# Side-chain swaps in a minibinder against a PITH domain-containing protein

The target was a PITH domain-containing protein from Streptophyta.

Target sequence: MATSAAKGQTDLLDQIDWPSVECLNESSDHPVANALKQGYRDDDGLILESDADEQILLTVPFQQVVKLHSLGLKAPSDSGPKKVKLFTNRTSLGFSEATDGLVPQQEIIFTPEQLDGTPIPLKYVKFQGVRSLTIFVESNQEDEDTTKIQKILLLGSTVETTDMKALKKVDEHQH

Starting binder sequence: SMDMDAFEEEILRLMEDFKDDEKGRNYLVFVRLLLQRLMVFYAKADSEEEERKARERFEKIKGHFQYFREKFQAEREAEQQ

The two are predicted to dock like this:
Amino acid sequence: MATSAAKGQTDLLDQIDWPSVECLNESSDHPVANALKQGYRDDDGLILESDADEQILLTVPFQQVVKLHSLGLKAPSDSGPKKVKLFTNRTSLGFSEATDGLVPQQEIIFTPEQLDGTPIPLKYVKFQGVRSLTIFVESNQEDEDTTKIQKILLLGSTVETTDMKALKKVDEHQH
Amino acid sequence: SMDMDAFEEEILRLMEDFKDDEKGRNYLVFVRLLLQRLMVFYAKADSEEEERKARERFEKIKGHFQYFREKFQAEREAEQQ
């Protein structure tokens, strides 16, 4: 028998629609692929760094609808993100809207200890049908001129896979 | 010199020109917000180091604006032909 839904939580890396990823205010020398793409994000020397100031607006579209369970960030304790806002299912989101115009699905105030890559659980009911995730980094830990991120980890499951596991459970018990 | 006011006027004109292109307009809003934050920083700068940082930020902001020209304006011209 399949166990609880917790066994369905996986790295969503394979679900990212890479051609559609957008990152505003990234440094051309330190782009988002360094922190998010397989093979790059596991090298702490390859970083995403903001360019003109401390803020970053990253939109991660998925190839299919996902259930997003948790977010992990690995970053330096002085220049890593502090105030982070999460928005779902936005096709076009600008800095003005992220700052004051929209209510985020979740706001996270990271501590330096939480920047070790350990996943932080998200508000379950808010992230059950995510076609895209927008991560707004509004500030960093020590008010450094730029923000640096070594790794972004997105854990969750696909909606279709979760539904099929639930249907199998019901079928096995109906007899 | 840092002609920030003239640069903002250019951005505002283009924002009106791109009012029916949400992605292009949002990118211009992003560039304008970077510039507005720089204007505040520059107004408070009282050292050569802070003035140097302001000039460096201005060059970076102009780089993002040039990306807008290459990415959004070129695509718009192709669609209008």

All structures and effects described here were predicted by computation rather than measured, and real binding may differ.

## L to F at position 34

The first mutant changed L to F at position 34, in the binder's second helix, where the leucine rested against target A52. This mutant showed greatly reduced predicted binding to the target. It could not be placed on the target with confidence, so no contacts could be assigned to F34. A rigid aromatic ring may have been too bulky for the space beside A52. The starting design remained the baseline.

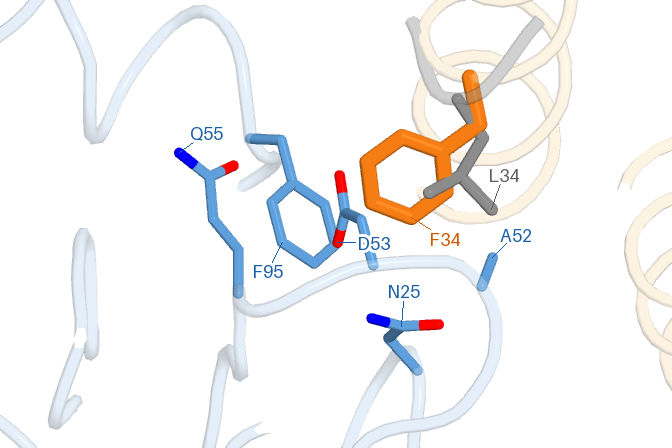
The swap of L to F at position 34 near target N25, A52, D53, Q55 and F95, with the old side chain in gray, the new one in orange and target residues in blue. In every panel, a dashed line is a polar contact in that particular model; some don't hold up in repeat predictions, and the text doesn't count them.

## M to R at position 39

The next swap, M to R at position 39, replaced a second-helix methionine that had no consistent contact with the target. In this mutant, the bond with the target was predicted to be stronger than in the baseline. R39 also stayed clear of the target, although binder K53 now packed against target D145. Added positive charge might suit this acidic site, but the contacts did not establish a cause. R39 was carried forward.

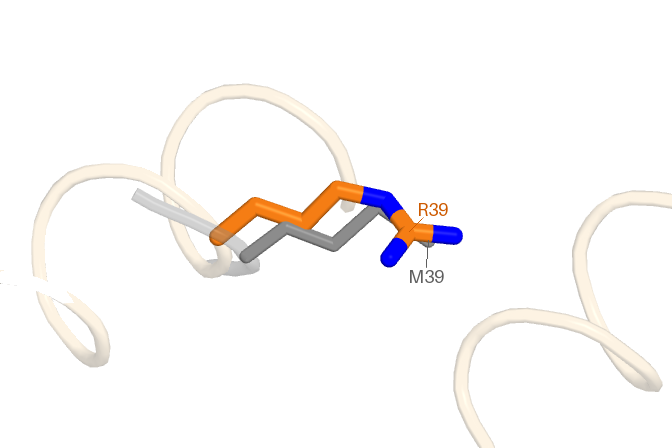
The swap of M to R at position 39, with no target residue close enough to be drawn.

## R to A at position 37

Binder R37, in the second helix, formed a salt bridge with target D53 and both packed against and hydrogen-bonded to target Q55. Relative to the baseline, R to A at position 37 made the modelled interaction much weaker. No reliable bound arrangement emerged. Alanine has neither the charge nor the length to engage this acidic loop, which probably accounted for the loss. R37 was retained.

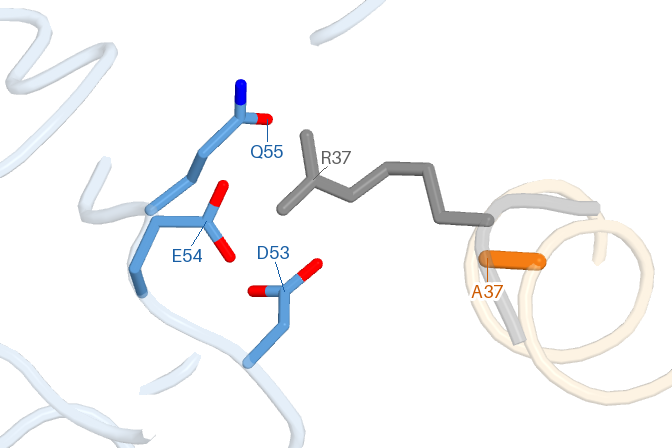
The swap of R to A at position 37, shown with target D53, E54 and Q55.

## M to V at position 15 and L to K at position 34

This mutant combined M to V at position 15 with L to K at position 34. M15, in the first helix, had no regular target contact, while L34 touched target A52. The double mutant showed improved predicted binding.

V15 likewise made no lasting contact. K34 packed against target A52, D53 and F95, formed a salt bridge with D53 and donated a hydrogen bond to Q55, while binder R37 lost its own hydrogen bond to Q55. Lysine offers a hydrocarbon stem for packing and a charged tip for polar partners, which made it the likelier contributor, but this mutant alone could not separate the two swaps. Both entered the baseline.

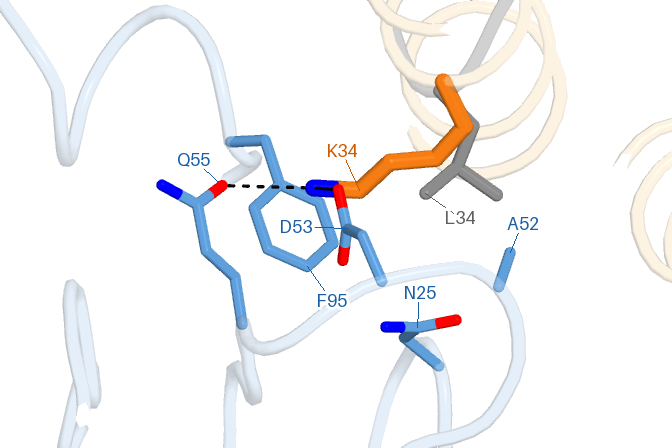
The swap of L to K at position 34, shown with target N25, A52, D53, Q55 and F95.

## K to N at position 60

The swap of K to N at position 60 altered a third-helix residue that lay against target D51 and A52 and hydrogen-bonded to the backbone of D51. In this mutant, the computed bond with the target was far weaker than in the baseline. Its position on the target was too uncertain to define contacts. Asparagine can donate hydrogen bonds, but it is short and neutral, so it probably could not reach the backbone or cover the loop as lysine had. The swap was dropped.

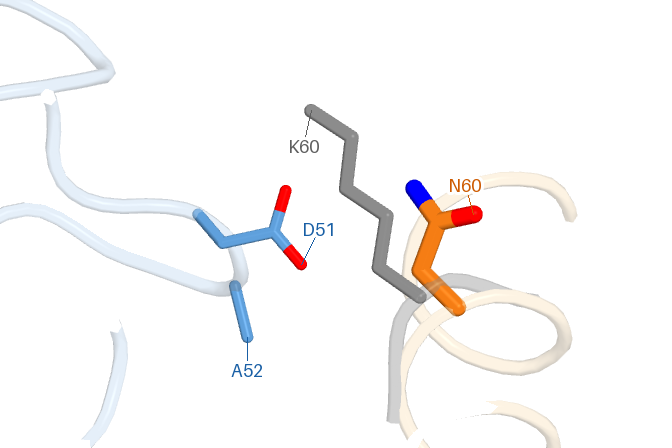
The swap of K to N at position 60 near target D51 and A52, with the mutant laid onto the earlier design's pose.

## H to Q at position 64

One helical turn further along, binder H64 packed against target N25 and D51 and hydrogen-bonded to D51. Compared with the baseline, H to Q at position 64 was expected to weaken the interaction sharply. The prediction gave no dependable complex. Because glutamine can also form hydrogen bonds, the result suggested that the flat, rigid ring of histidine mattered as well as its polarity. H64 stayed in place.

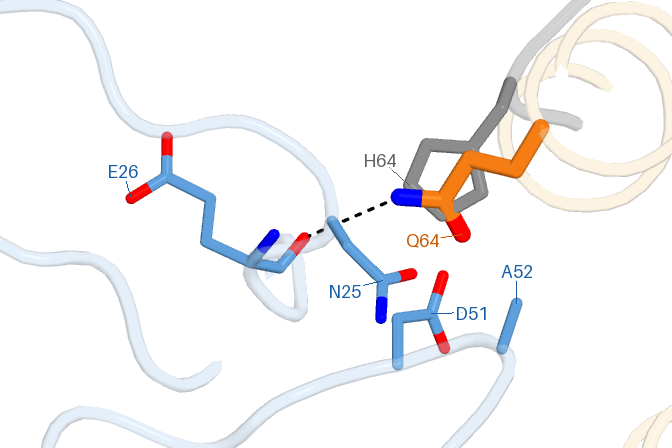
The swap of H to Q at position 64, shown with target N25, E26, D51 and A52.

## F to L at position 30

The swap of F to L at position 30 replaced a second-helix ring that packed against target L24, N25 and F95. The mutant showed a large drop in predicted binding and did not settle convincingly on the target. Leucine preserved the hydrophobic character, but it was probably too small, or unsuitably shaped, to span the surface between L24 and F95. The baseline kept F30.

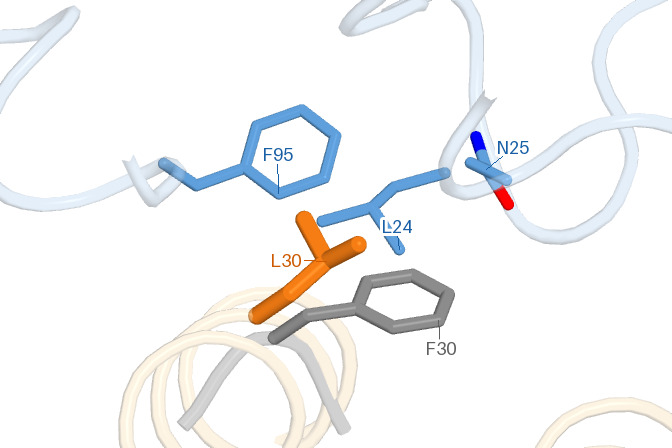
The swap of F to L at position 30 near target L24, N25 and F95, with the mutant laid onto the earlier design's pose.

## K to G at position 53

Binder K53, in the third helix, formed a salt bridge with target D145 and was the site of the next swap, K to G at position 53. In this mutant, the bond with the target was modelled as much weaker than in the baseline. No trustworthy binding geometry was obtained. Glycine removed the charged side chain and also tends to destabilize helices, so either effect, or both, could have been responsible. K53 was retained.

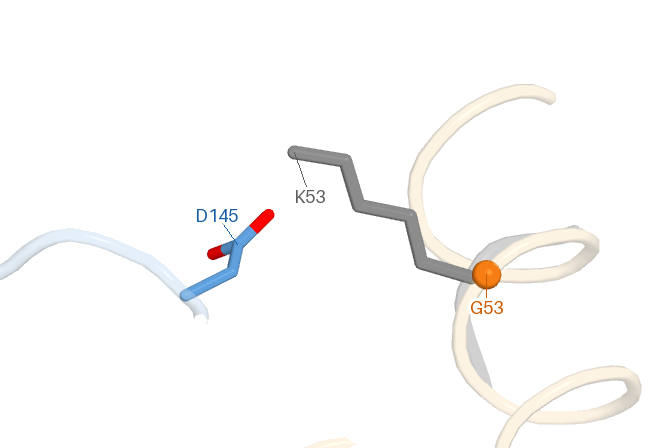
The swap of K to G at position 53 near target D145, with the mutant laid onto the earlier design's pose.

## E to D at position 22

The swap of E to D at position 22 shortened a side chain in the binder's second helix that rested on target S92. Relative to the baseline, it made the predicted interaction neither appreciably stronger nor weaker. D22 only grazed S92, which suggested that the original contact had contributed little. The baseline was unchanged.

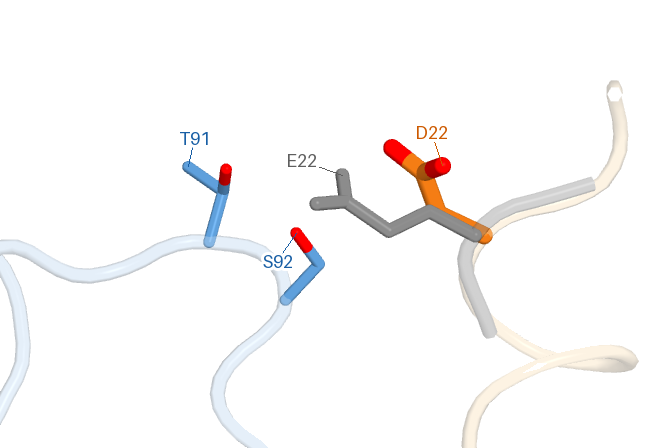
The swap of E to D at position 22, shown with target T91 and S92.

## K to L at position 34

The swap of K to L at position 34 restored the original leucine while keeping V15. The lysine had packed against target A52, D53 and F95, with a salt bridge to D53 and a hydrogen bond to Q55. This mutant showed reduced predicted binding. L34 touched only A52, and the polar links from this position were gone. The reversal isolated a benefit of K34, probably arising from those additional contacts, although the separate effect of V15 remained untested. K34 stayed in the baseline.

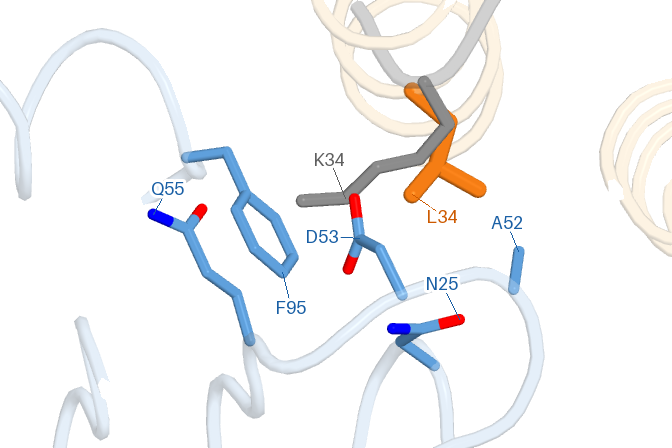
The swap of K to L at position 34, shown with target N25, A52, D53, Q55 and F95.

## E to L at position 22

The swap of E to L at position 22 put a hydrophobic side chain where the binder's glutamate met target S92. In this mutant, the bond with the target was computed to be about as strong as in the baseline. L22 packed against S92 as glutamate had. Together with the aspartate mutant, this implied that neither charge nor close packing mattered much here. E22 was kept.

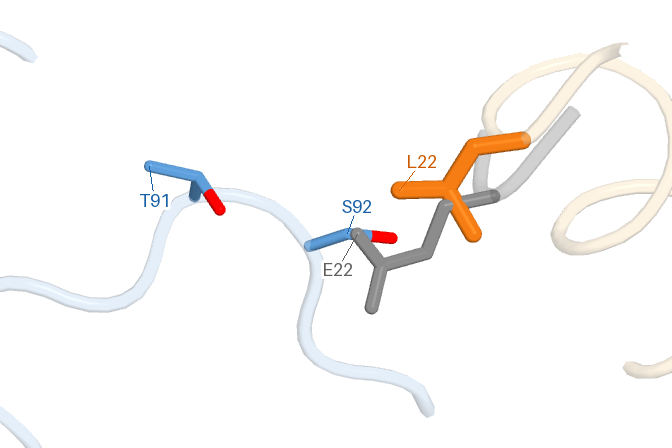
The swap of E to L at position 22, shown with target T91 and S92.

## R to K at position 57

Binder R57, in the third helix, had hydrogen-bonded to the backbone of target A52 in the starting design, but in the baseline it only brushed A52 and D145. R to K at position 57 left the expected interaction about level with that of the baseline. K57 formed a hydrogen bond to the A52 backbone, and binder I61 gained packing against A52. These additions brought no clear advantage, suggesting that either long, basic residue served equally well. The swap was not carried forward.

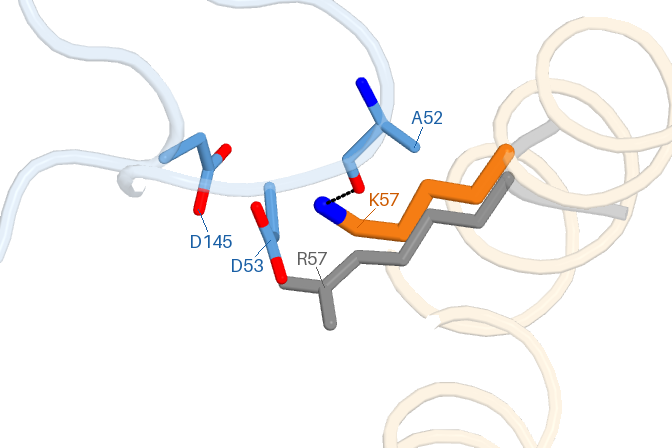
The swap of R to K at position 57, shown with target A52, D53 and D145.

## R to Q at position 37

The swap of R to Q at position 37 replaced an arginine that, in this baseline, formed salt bridges with target D53 and E54. The mutant showed severely reduced predicted binding. Q37 made only marginal contact with D53, and binder L33 lost its packing against target S96. Since both alanine and polar glutamine fell far short, the acidic loop appeared to need arginine's positive charge, its reach or both. R37 was again retained.

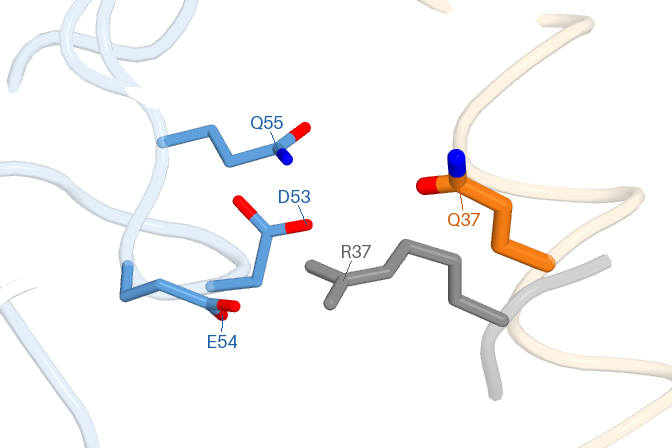
The swap of R to Q at position 37, shown with target D53, E54 and Q55.

## K to M at position 34

The swap of K to M at position 34 introduced an uncharged chain of similar length, replacing the lysine that bonded to target D53 and Q55 and packed against A52, D53 and F95. In this mutant, the predicted bond with the target was far weaker than in the baseline. M34 kept only the contact with A52, so length and flexibility apparently could not substitute for the charged tip. The contacts did not explain why methionine fared worse than leucine, which also touched only A52. The baseline kept K34.

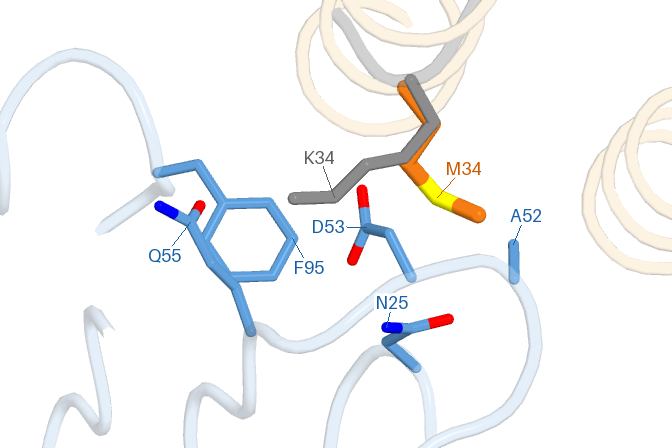
The swap of K to M at position 34, shown with target N25, A52, D53, Q55 and F95.

## L to E at position 33

Binder L33, in the second helix, packed against F95 and S96 in a helix of the target. Relative to the baseline, L to E at position 33 made the modelled interaction stronger.

E33 packed against target G94 and F95 and accepted hydrogen bonds from the backbone of F95 and S96 and from the S96 side chain. Binder E22 lost its contact with target S92. Backbone NH groups at the start of a helix often lack partners, and the carboxylate probably capped them in a way leucine could not. This would explain why an acidic residue suited one spot on an otherwise acidic site. E33 joined the baseline.

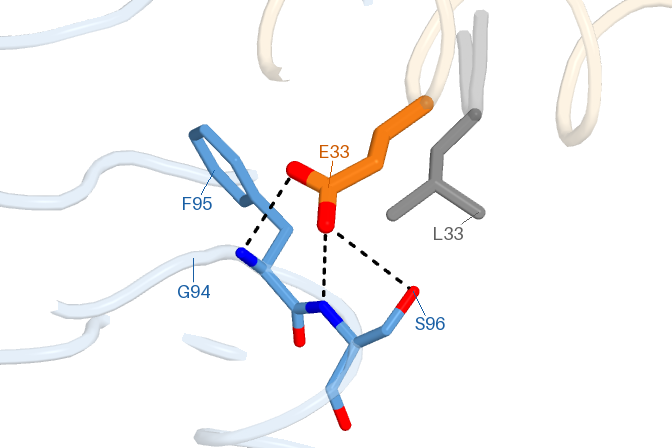
The swap of L to E at position 33, shown with target G94, F95 and S96.

## K to A at position 34

The swap of K to A at position 34 truncated a lysine that now packed against target D53 and F95, while still forming its salt bridge to D53 and hydrogen bond to Q55. The mutant showed reduced predicted binding. A34 had no persistent target contact. In addition, binder E33 lost its packing against target G94, and binder R37 lost its salt bridge with target E54. K34 therefore seemed to help seat its neighbours as well as making its own contacts, and it was retained.

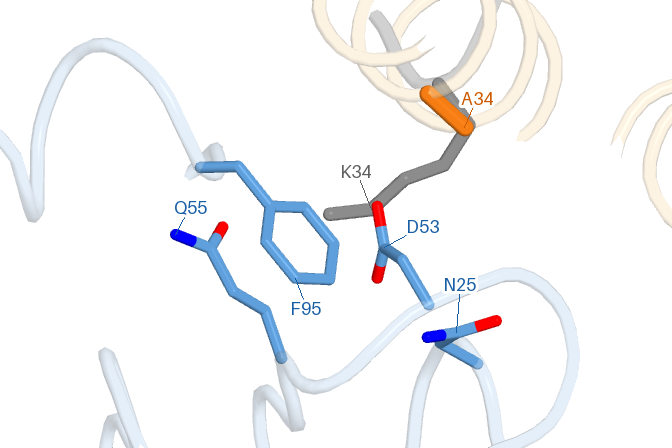
The swap of K to A at position 34, shown with target N25, D53, Q55 and F95.

## The resulting design

The best design carried M to V at position 15, L to E at position 33, L to K at position 34 and M to R at position 39. It was predicted to bind far better than the starting design, and its interface was modelled with confidence.

Final binder sequence: SMDMDAFEEEILRLVEDFKDDEKGRNYLVFVREKLQRLRVFYAKADSEEEERKARERFEKIKGHFQYFREKFQAEREAEQQ

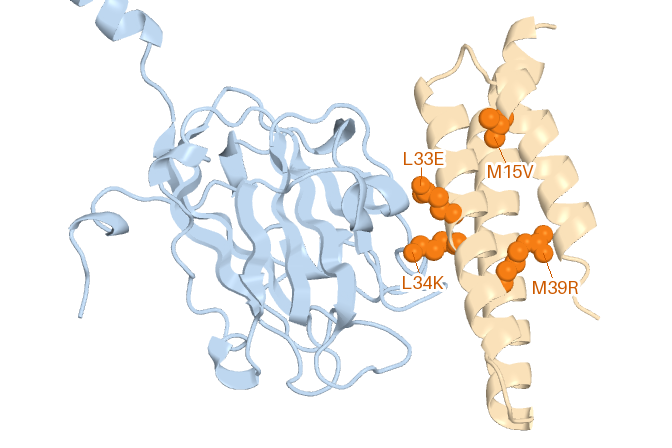
The whole final complex, with the target in pale blue, the binder in pale orange and the side chains that differ from the start as orange spheres.

## What the predictions favored for this target

The predictions favored long, positively charged side chains facing the target's acidic loops. Binder K34 engaged target D53 and Q55, R37 paired with D53 and E54, K53 paired with D145, and K60 lay against D51 and A52 while bonding to the D51 backbone. They also favored an aromatic ring at binder position 30 against target L24, N25 and F95, a histidine at position 64 against N25 and D51, and a glutamate at position 33 to accept hydrogen bonds from F95 and S96.

Binder position 22 tolerated acidic or hydrophobic residues, and position 57 accepted either arginine or lysine. Binder N26 hydrogen-bonded to target S92 and binder Y27 packed against target L24 in the final complex, but neither was varied. Arginine was preferred to methionine at position 39 despite making no regular target contact.

The swaps to avoid, according to the predictions, were nonpolar residues in place of K34, especially phenylalanine or methionine, and shorter, neutral residues in place of R37, K53 or K60. Even the seemingly mild replacements of F30 with leucine and H64 with glutamine carried large predicted losses in binding.